User: The target is the addiction module toxin RelE from Methanosphaera cuniculi.

Target sequence: MVKNTENYSFRYDEQFCKEFNKIIKKRKCPSLKEDFELFKKDIIDDFDEGKLPKKYHRIAGLDSCVTVPAFIVKDFRCHGIKRGKKSGFRIVFLLLDSEVFYFTEIYYKGNKEIEDKERINKLFRNRRK

Starting minibinder sequence: MSEEERARKARSRQRKDELLRRVRELSRMMPLMSPEQREEFGRIARQMLFLFSMVKFDNMTAEEAEHFVEKRGRKFRTLEEIVEEVKREQAQ

The two are predicted to dock like this:
């Protein structure tokens, strides 16, 4: 029997990619690429162990057309800034029903108070056409 | 929502509830499984139960609901196959 231990995939919103690259370019988190790869492994492990809804905050106040759960990560660590401290970066992702982690946004809490819920809502409104 | 769409959603909800019940029933066989069978069964069952608990099923269109349930039904067949293998091993 062949076990499928890699039944998850990661997708990235175009705006997420722009935000991610801007953080690198401005040297706000020099180790961002490596830290994000470790973070993705953590998400898979957390999901396999049933910990996802306990460790990640569900985003409320989304349009009713958003039928999948959305989460915001508030404890992302950037090792290139300060040792062992929360980086202040927020990462937003959706868990799609095809076991896909879809990253929509990354931002610094000092620049922005709340995640862009409308970006999420728009993804699902167009599916009704 | 049309009467037809409402009926389609109701059928999909019934099928969703049935899959949940059947997953729990099959899980009773886990003590008889090999370590490898238990790991695979447990992973699939946990993922199915998690997804059932986290999606906003009532907000889905009839088409979305049908697709969601069909995809979970395919994963459920894998759980059935594991249990059938276990039953064959116990029959010796």
């Amino acid at each position: 029997m062949v076990k499928n231990t890699e039944n998850y995939s990661f997708r990235y919103d175009e705006q997420f990619c722009k935000e991610f690259n801007k953080i690198i370019k401005k040297r706000k988190c020099p180790s961002l690429k490596e830290d994000f790869e470790l973070f993705k492994k953590d998400i898979i492990d957390d999901f396999d162990e049933g910990k996802l809804p306990k460790k990640y905050h569900r985003i409320a106040g989304l349009d009713s057309c958003v039928t999948v759960p959305a989460f915001i990560v508030k404890d992302f660590r950037c090792h290139g800034i300060k040792r062992g401290k929360k980086s202040g970066f927020r990462i937003v992702f959706l868990l799609l029903d095809s076991e896909v982690f879809y990253f929509t946004e990354i931002y610094y809490k000092g620049n922005k108070e709340i995640e862009d819920k409308e970006r999420i809502n728009k993804l699902f409104r167009n599916r009704r056409k | 929502m049309s009467e037809e769409e409402r009926a389609r959603k109701a059928r999909s909800r019934q099928r969703k509830d049935e899959l949940l019940r059947r997953v729990r029933e099959l899980s009773r066989m886990m003590p008889l499984m090999s370590p490898e069978q238990r790991e695979e069964f447990g992973r699939i069952a946990r993922q199915m139960l998690f997804l059932f608990s986290m999606v906003k099923f009532d907000n889905m269109t009839a088409e979305e609901a049908e697709h969601f349930v069909e995809k979970r039904g395919r994963k459920f067949r894998t759980l059935e196959e594991i249990v059938e293998e276990v039953k064959r091993e116990q029959a010796q």

Expert: Every structure and binding outcome here is computed, and none is measured.

User: Can you tell me if E40K together with N59K weakens this binder?

Expert: Yes, it is predicted to be far weaker, so the starting design remains the incumbent. The binder's loop residue N59 hydrogen-bonds to the backbone of target S64, while E40, on helix 2, only grazes target V2. The new design has no reliable pose. N59K seems the likelier cause, but the changes come together.

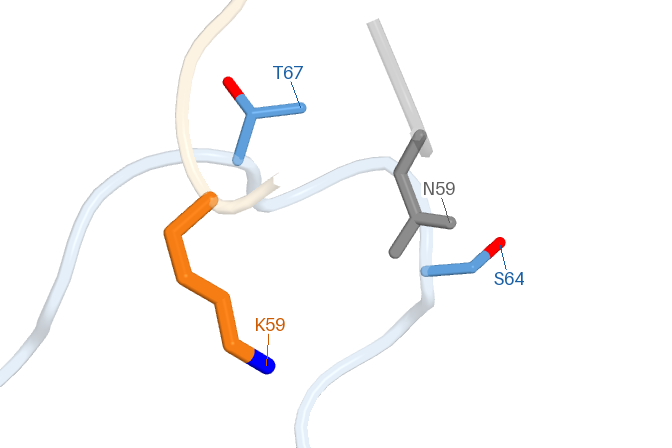
N59K overlaid on the earlier pose, with the old side chain gray, the new one orange, and target S64 and T67 blue. Here and below, any dashes link polar atoms that lie close in one sampled model; some don't hold up in repeat predictions, and the text doesn't count them.

User: Consider E36V. Does it raise, lower, or preserve binding?

Expert: It preserves predicted binding, and the incumbent stays. Neither glutamate nor valine at this helix 2 position keeps a contact with the target, and the contacts gained elsewhere bring no clear benefit.

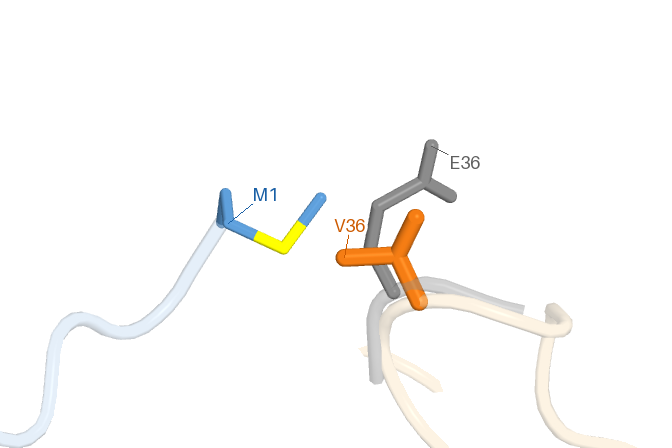
E36V near target M1, with the old binder laid onto the new pose.

User: Hypothetically, would L51F make binding worse or better?

Expert: Better, by prediction, and this design becomes the incumbent. On helix 2, L51 touches only target L95. Phenylalanine keeps that contact and extends to target L96, D97 and S98, so the larger side chain probably covers this strand and loop more fully.

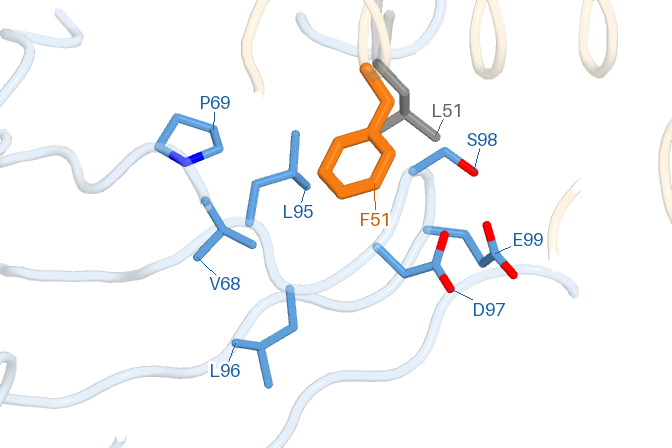
L51F beside target P69 and L95 through E99.

User: Claim: the design with K71F and R72Q binds better than the incumbent. Agree or disagree?

Expert: Agree, it is predicted to bind better, and both changes carry forward. On helix 3, K71 and R72 each form a salt bridge with target D97. Now the binder's F71 lies against target D97 and E99, and Q72 hydrogen-bonds to target S98. Packing and a neutral hydrogen bond may be worth more here than those charge pairs, though neither change can be credited alone.

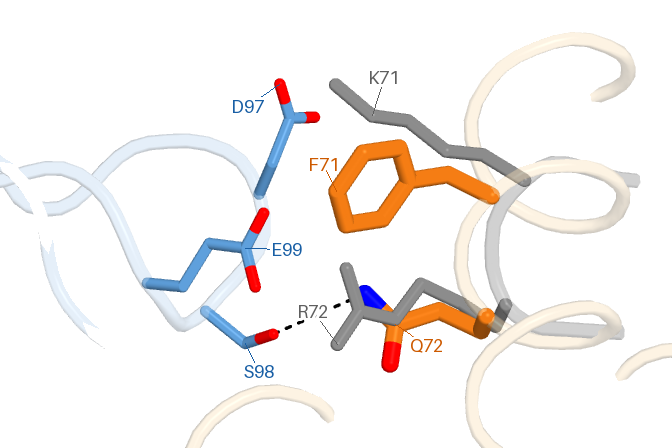
K71F and R72Q with target D97, S98 and E99.

User: Does going back with F51L make this a weaker binder?

Expert: Yes, weaker in the prediction, so F51 stays. Leucine touches target L95 and E99 but gives up P69, L96, D97 and S98, and the pose shifts. This again suggests that position 51 benefits from reach.

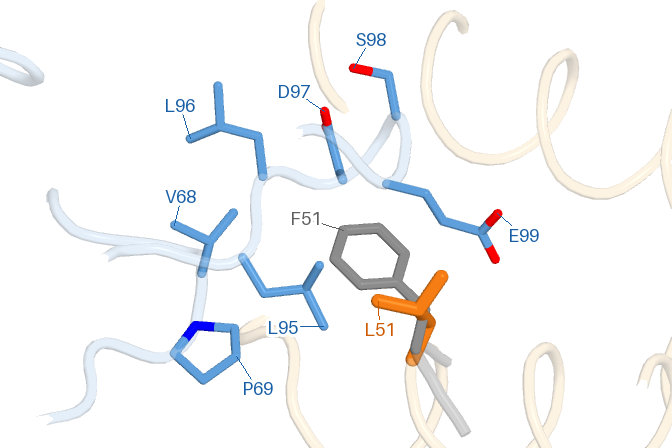
F51L beside target P69 and L95 through E99.

User: I wonder whether I44V weakens binding.

Expert: It is predicted to be no weaker, just equivalent, and the incumbent is kept. Neither side chain at this helix 2 position steadily touches the target, so trimming a methyl group plausibly costs little.

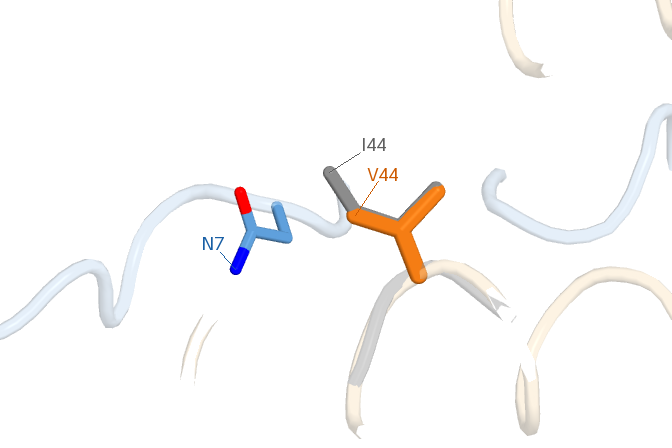
I44V near target N7.

User: Consider M60S. Is binding raised, lowered, or preserved?

Expert: Predicted binding is lowered sharply, so M60 stays. This loop methionine rests against target T67, and with serine no dependable pose emerges. A small polar side chain probably cannot replace the packing of a long nonpolar one.

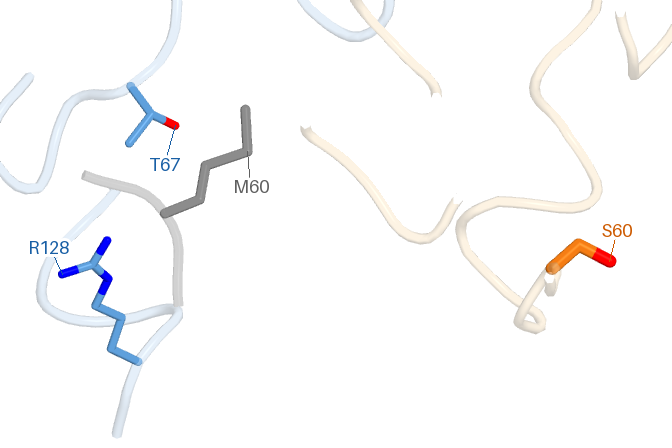
M60S overlaid on the earlier pose, with target T67 and R128.

User: Would N59Y make the binder worse or better?

Expert: Far worse, as modelled, and N59 is retained. Tyrosine still touches target S64 and keeps the backbone hydrogen bond to target R128, but asparagine's hydrogen bond to the S64 backbone disappears. The binder's F51 also loses target L96. A compact amide may be what holds this loop in place.

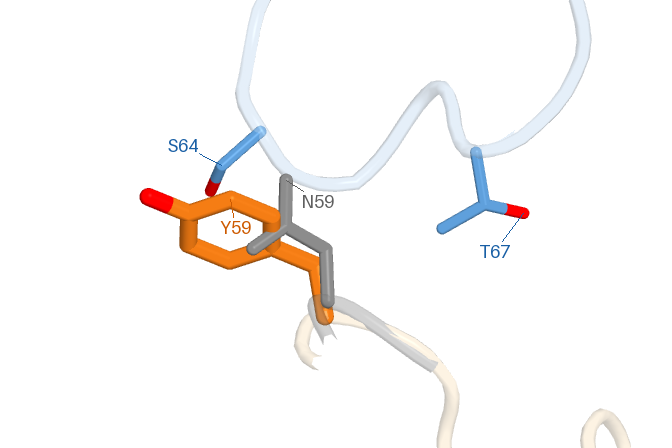
N59Y with target S64 and T67.

User: Claim: K56R plus Q72M improves on the incumbent. Agree or disagree?

Expert: Disagree; it is expected to bind much worse, and neither change is kept. In the binder's loop, R56 retains lysine's backbone pairing with target T67 and adds hydrogen bonds to the backbones of target D63 and V66. M72, however, loses glutamine's hydrogen bond to target S98, and the pose shifts. Either change could be responsible, and added hydrogen bonds do not guarantee a gain.

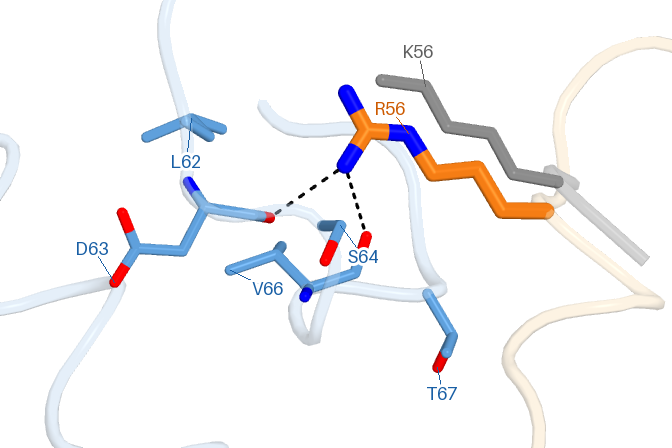
K56R with target D63, V66 and T67.

User: Does M60T weaken the binder?

Expert: Yes, its predicted binding is far weaker, so the incumbent stands. Threonine still touches target T67, so the local contacts do not explain the drop. Elsewhere, binder Q47 loses target S98 and binder F51 loses target L95, hinting that methionine helps seat the wider interface.

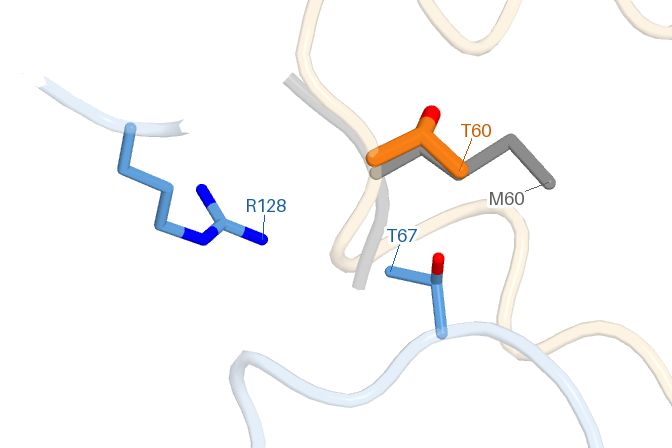
M60T with target T67 and R128.

User: Might E64Y make this a weaker binder?

Expert: Yes, much weaker by prediction, and E64 stays. This helix 3 glutamate forms a salt bridge with target R128, whereas the tyrosine design finds no convincing pose. A bulky neutral ring is probably a poor substitute for an acid facing arginine.

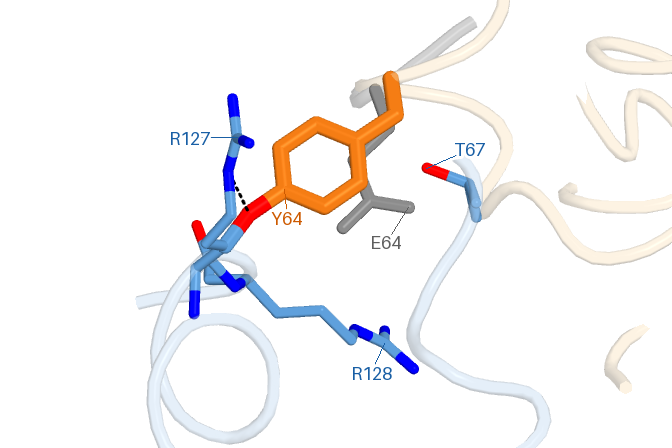
E64Y with target T67, R127 and R128.

User: Consider M54I. Does it raise, lower, or preserve binding?

Expert: It greatly lowers computed binding, so M54 remains. From helix 2, methionine touches target R58, P69 and F71. Isoleucine keeps R58 and P69, along with the backbone hydrogen bond to R58, but misses the target's F71, and binder F51 loses target L96. These are modest losses for such a drop; perhaps a branched side chain fits less well than a flexible one.

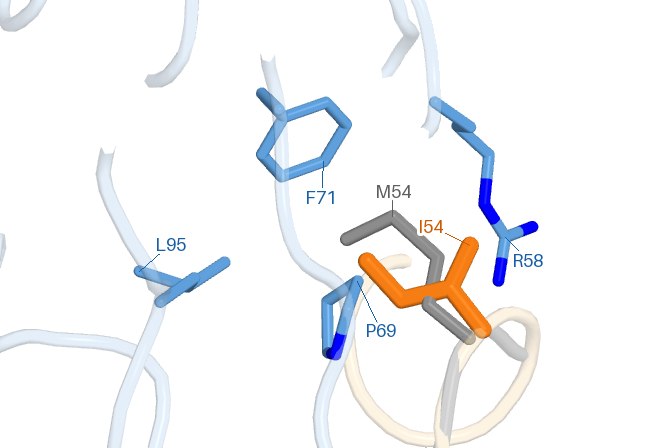
M54I with target R58, P69, F71 and L95.

User: Hypothetically, is the binder worse or better with Q47L?

Expert: Far worse in the prediction, and the incumbent holds. Q47, on helix 2, sits against target Y8 and S98 and hydrogen-bonds to the S98 backbone. Leucine leaves the design without a reliable pose, possibly because its side chain cannot hydrogen-bond to this polar patch.

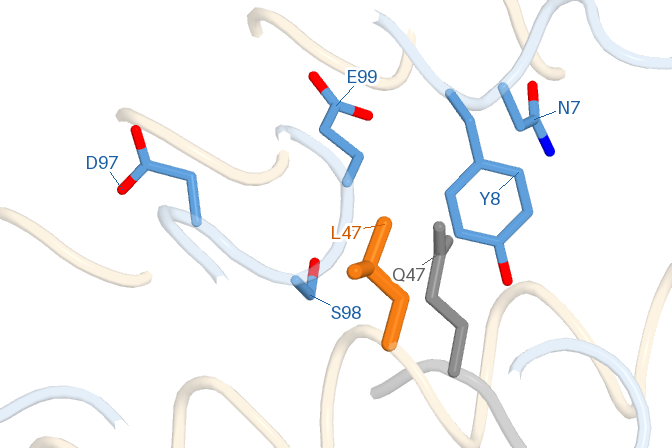
Q47L overlaid on the earlier pose, with target N7, Y8 and S98.

User: Claim: the F51R design binds better than the incumbent. Agree or disagree?

Expert: Disagree; it is predicted to be about equal, so F51 stays. Arginine keeps target L95 and trades the ring's other contacts for a salt bridge with target E99 and a hydrogen bond to the backbone of target F47. The pose shifts, and this long side chain's new polar contacts may offset the lost packing.

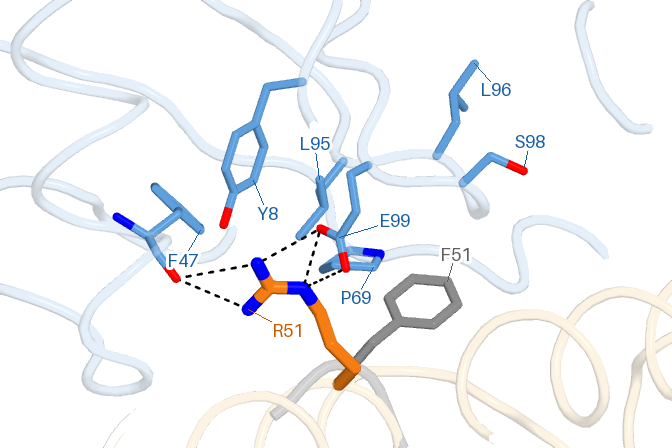
F51R with target F47, L95 and E99.

User: Does F51Y combined with M60K weaken binding?

Expert: Yes, modelled binding is far weaker, and the pair is dropped. In the incumbent, F51 covers target P69 and L95 through S98, and M60 meets target T67; the new design cannot be placed with confidence. The earlier changes at position 60 cast suspicion on lysine, but this design does not isolate it.

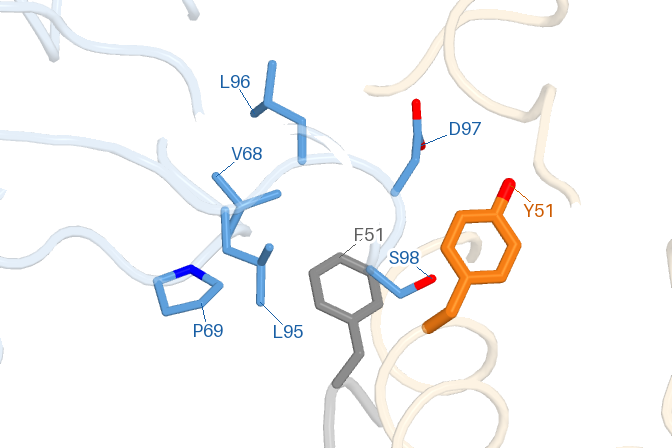
F51Y overlaid on the earlier pose, with target P69 and L95 through S98.

User: Can you tell me if F51Y alone makes the binder weaker?

Expert: Not weaker; it is predicted to be stronger, in fact, and becomes the incumbent. Tyrosine keeps phenylalanine's packing and adds hydrogen bonds to the backbones of target L95 and D97, so its hydroxyl probably accounts for the gain. This also points to M60K as the problem in the previous design.

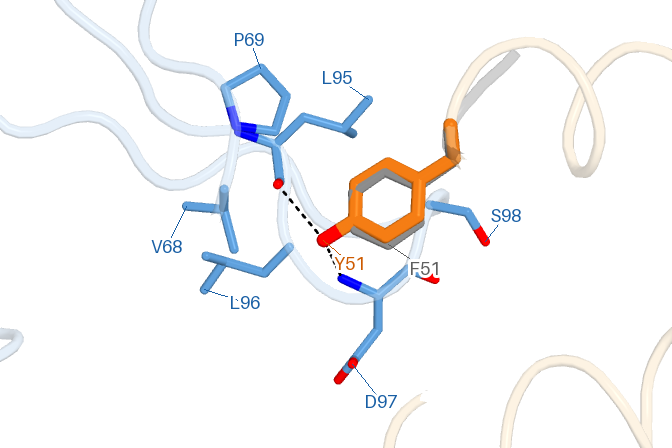
F51Y with target P69 and L95 through S98.

User: Consider E64D. Does binding rise, fall, or hold?

Expert: It holds, according to the prediction, and E64 is kept. Glutamate forms salt bridges with target R127 and R128, while the shorter aspartate reaches only R127. Taken with E64Y, this suggests that negative charge matters more than exact length.

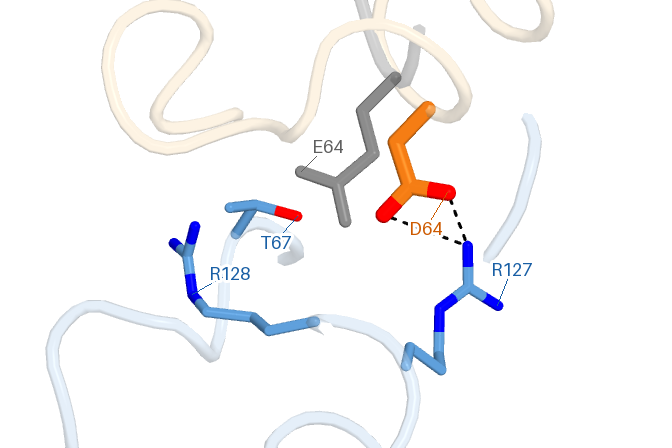
E64D with target T67, R127 and R128.

User: Would F50Q with Y51I make binding worse or better?

Expert: Much worse, as computed, so both rings stay. On helix 2, F50 lies against target F47, G50 and L52, whereas glutamine only brushes F47 and G50. I51 still touches target P69, L95 and S98, but loses L96, D97 and tyrosine's hydrogen bonds. Both changes thin the interface, and their effects cannot be separated.

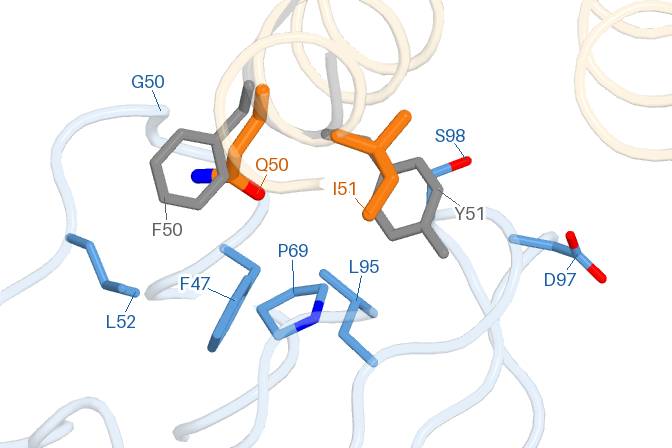
F50Q and Y51I with target F47, G50, L52, P69, L95, D97 and S98.

User: Claim: P35L with F71E beats the incumbent. Agree or disagree?

Expert: Disagree; it is predicted to bind worse, and the incumbent stays. Position 35, on helix 2, makes no lasting target contact either way. At binder position 71, a ring resting on target D97 and E99 gives way to a negative charge near D97. Repulsion is a likely cause, although P35L may contribute.

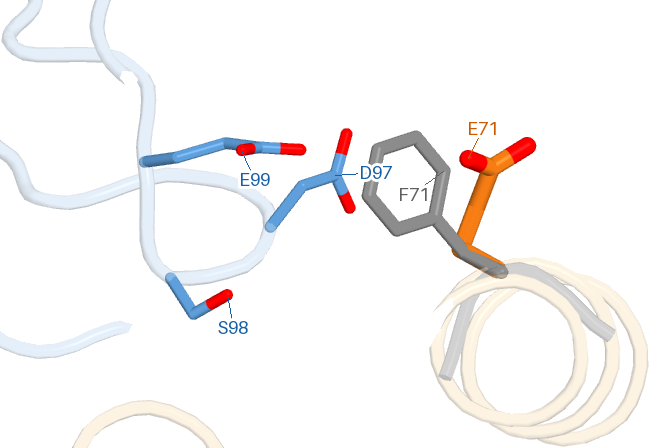
F71E with target D97, S98 and E99.

User: Which design is best overall?

Expert: The one carrying L51Y, K71F and R72Q, which is predicted to bind far better than the start and has a confidently modelled interface.

Final sequence: MSEEERARKARSRQRKDELLRRVRELSRMMPLMSPEQREEFGRIARQMLFYFSMVKFDNMTAEEAEHFVEFQGRKFRTLEEIVEEVKREQAQ

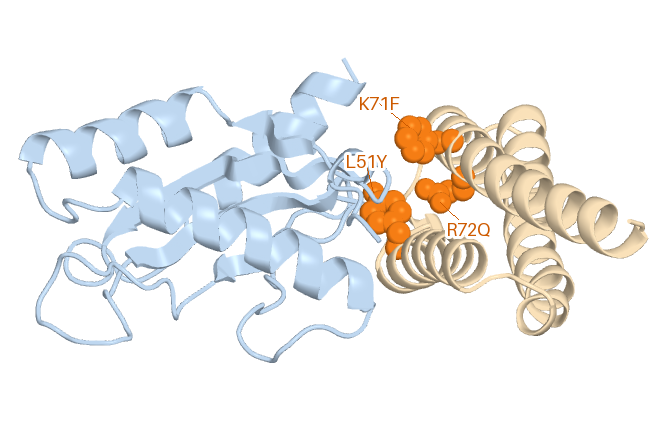
The final complex, with the target pale blue, the binder pale orange, and side chains that differ from the start as orange spheres.

User: What does this target want from a binder?

Expert: On binder helix 2, the predictions favor a large side chain at 51, best of all tyrosine, which both packs along target L95 through S98 and hydrogen-bonds to the backbone there. Around it they favor polar Q47 by target Y8 and S98, flexible M54 against target R58 and P69, and probably aromatic F50 against target F47 and L52.

In the binder's loop, they favor the amide of N59 at target S64 and long, nonpolar M60 at target T67, which also pairs with the backbone of binder K56. On helix 3, they favor an acid at 64 facing target R127 and R128, and the combination of F71 and Q72 beside target D97 through E99.

They argue against smaller aliphatic residues at 51, leucine at 47, isoleucine at 54, tyrosine at 59 or 64, short polar or charged replacements at 60, and probably an acid at 71. The single changes away from steady contacts, at 36 and 44, leave predicted binding about where it is.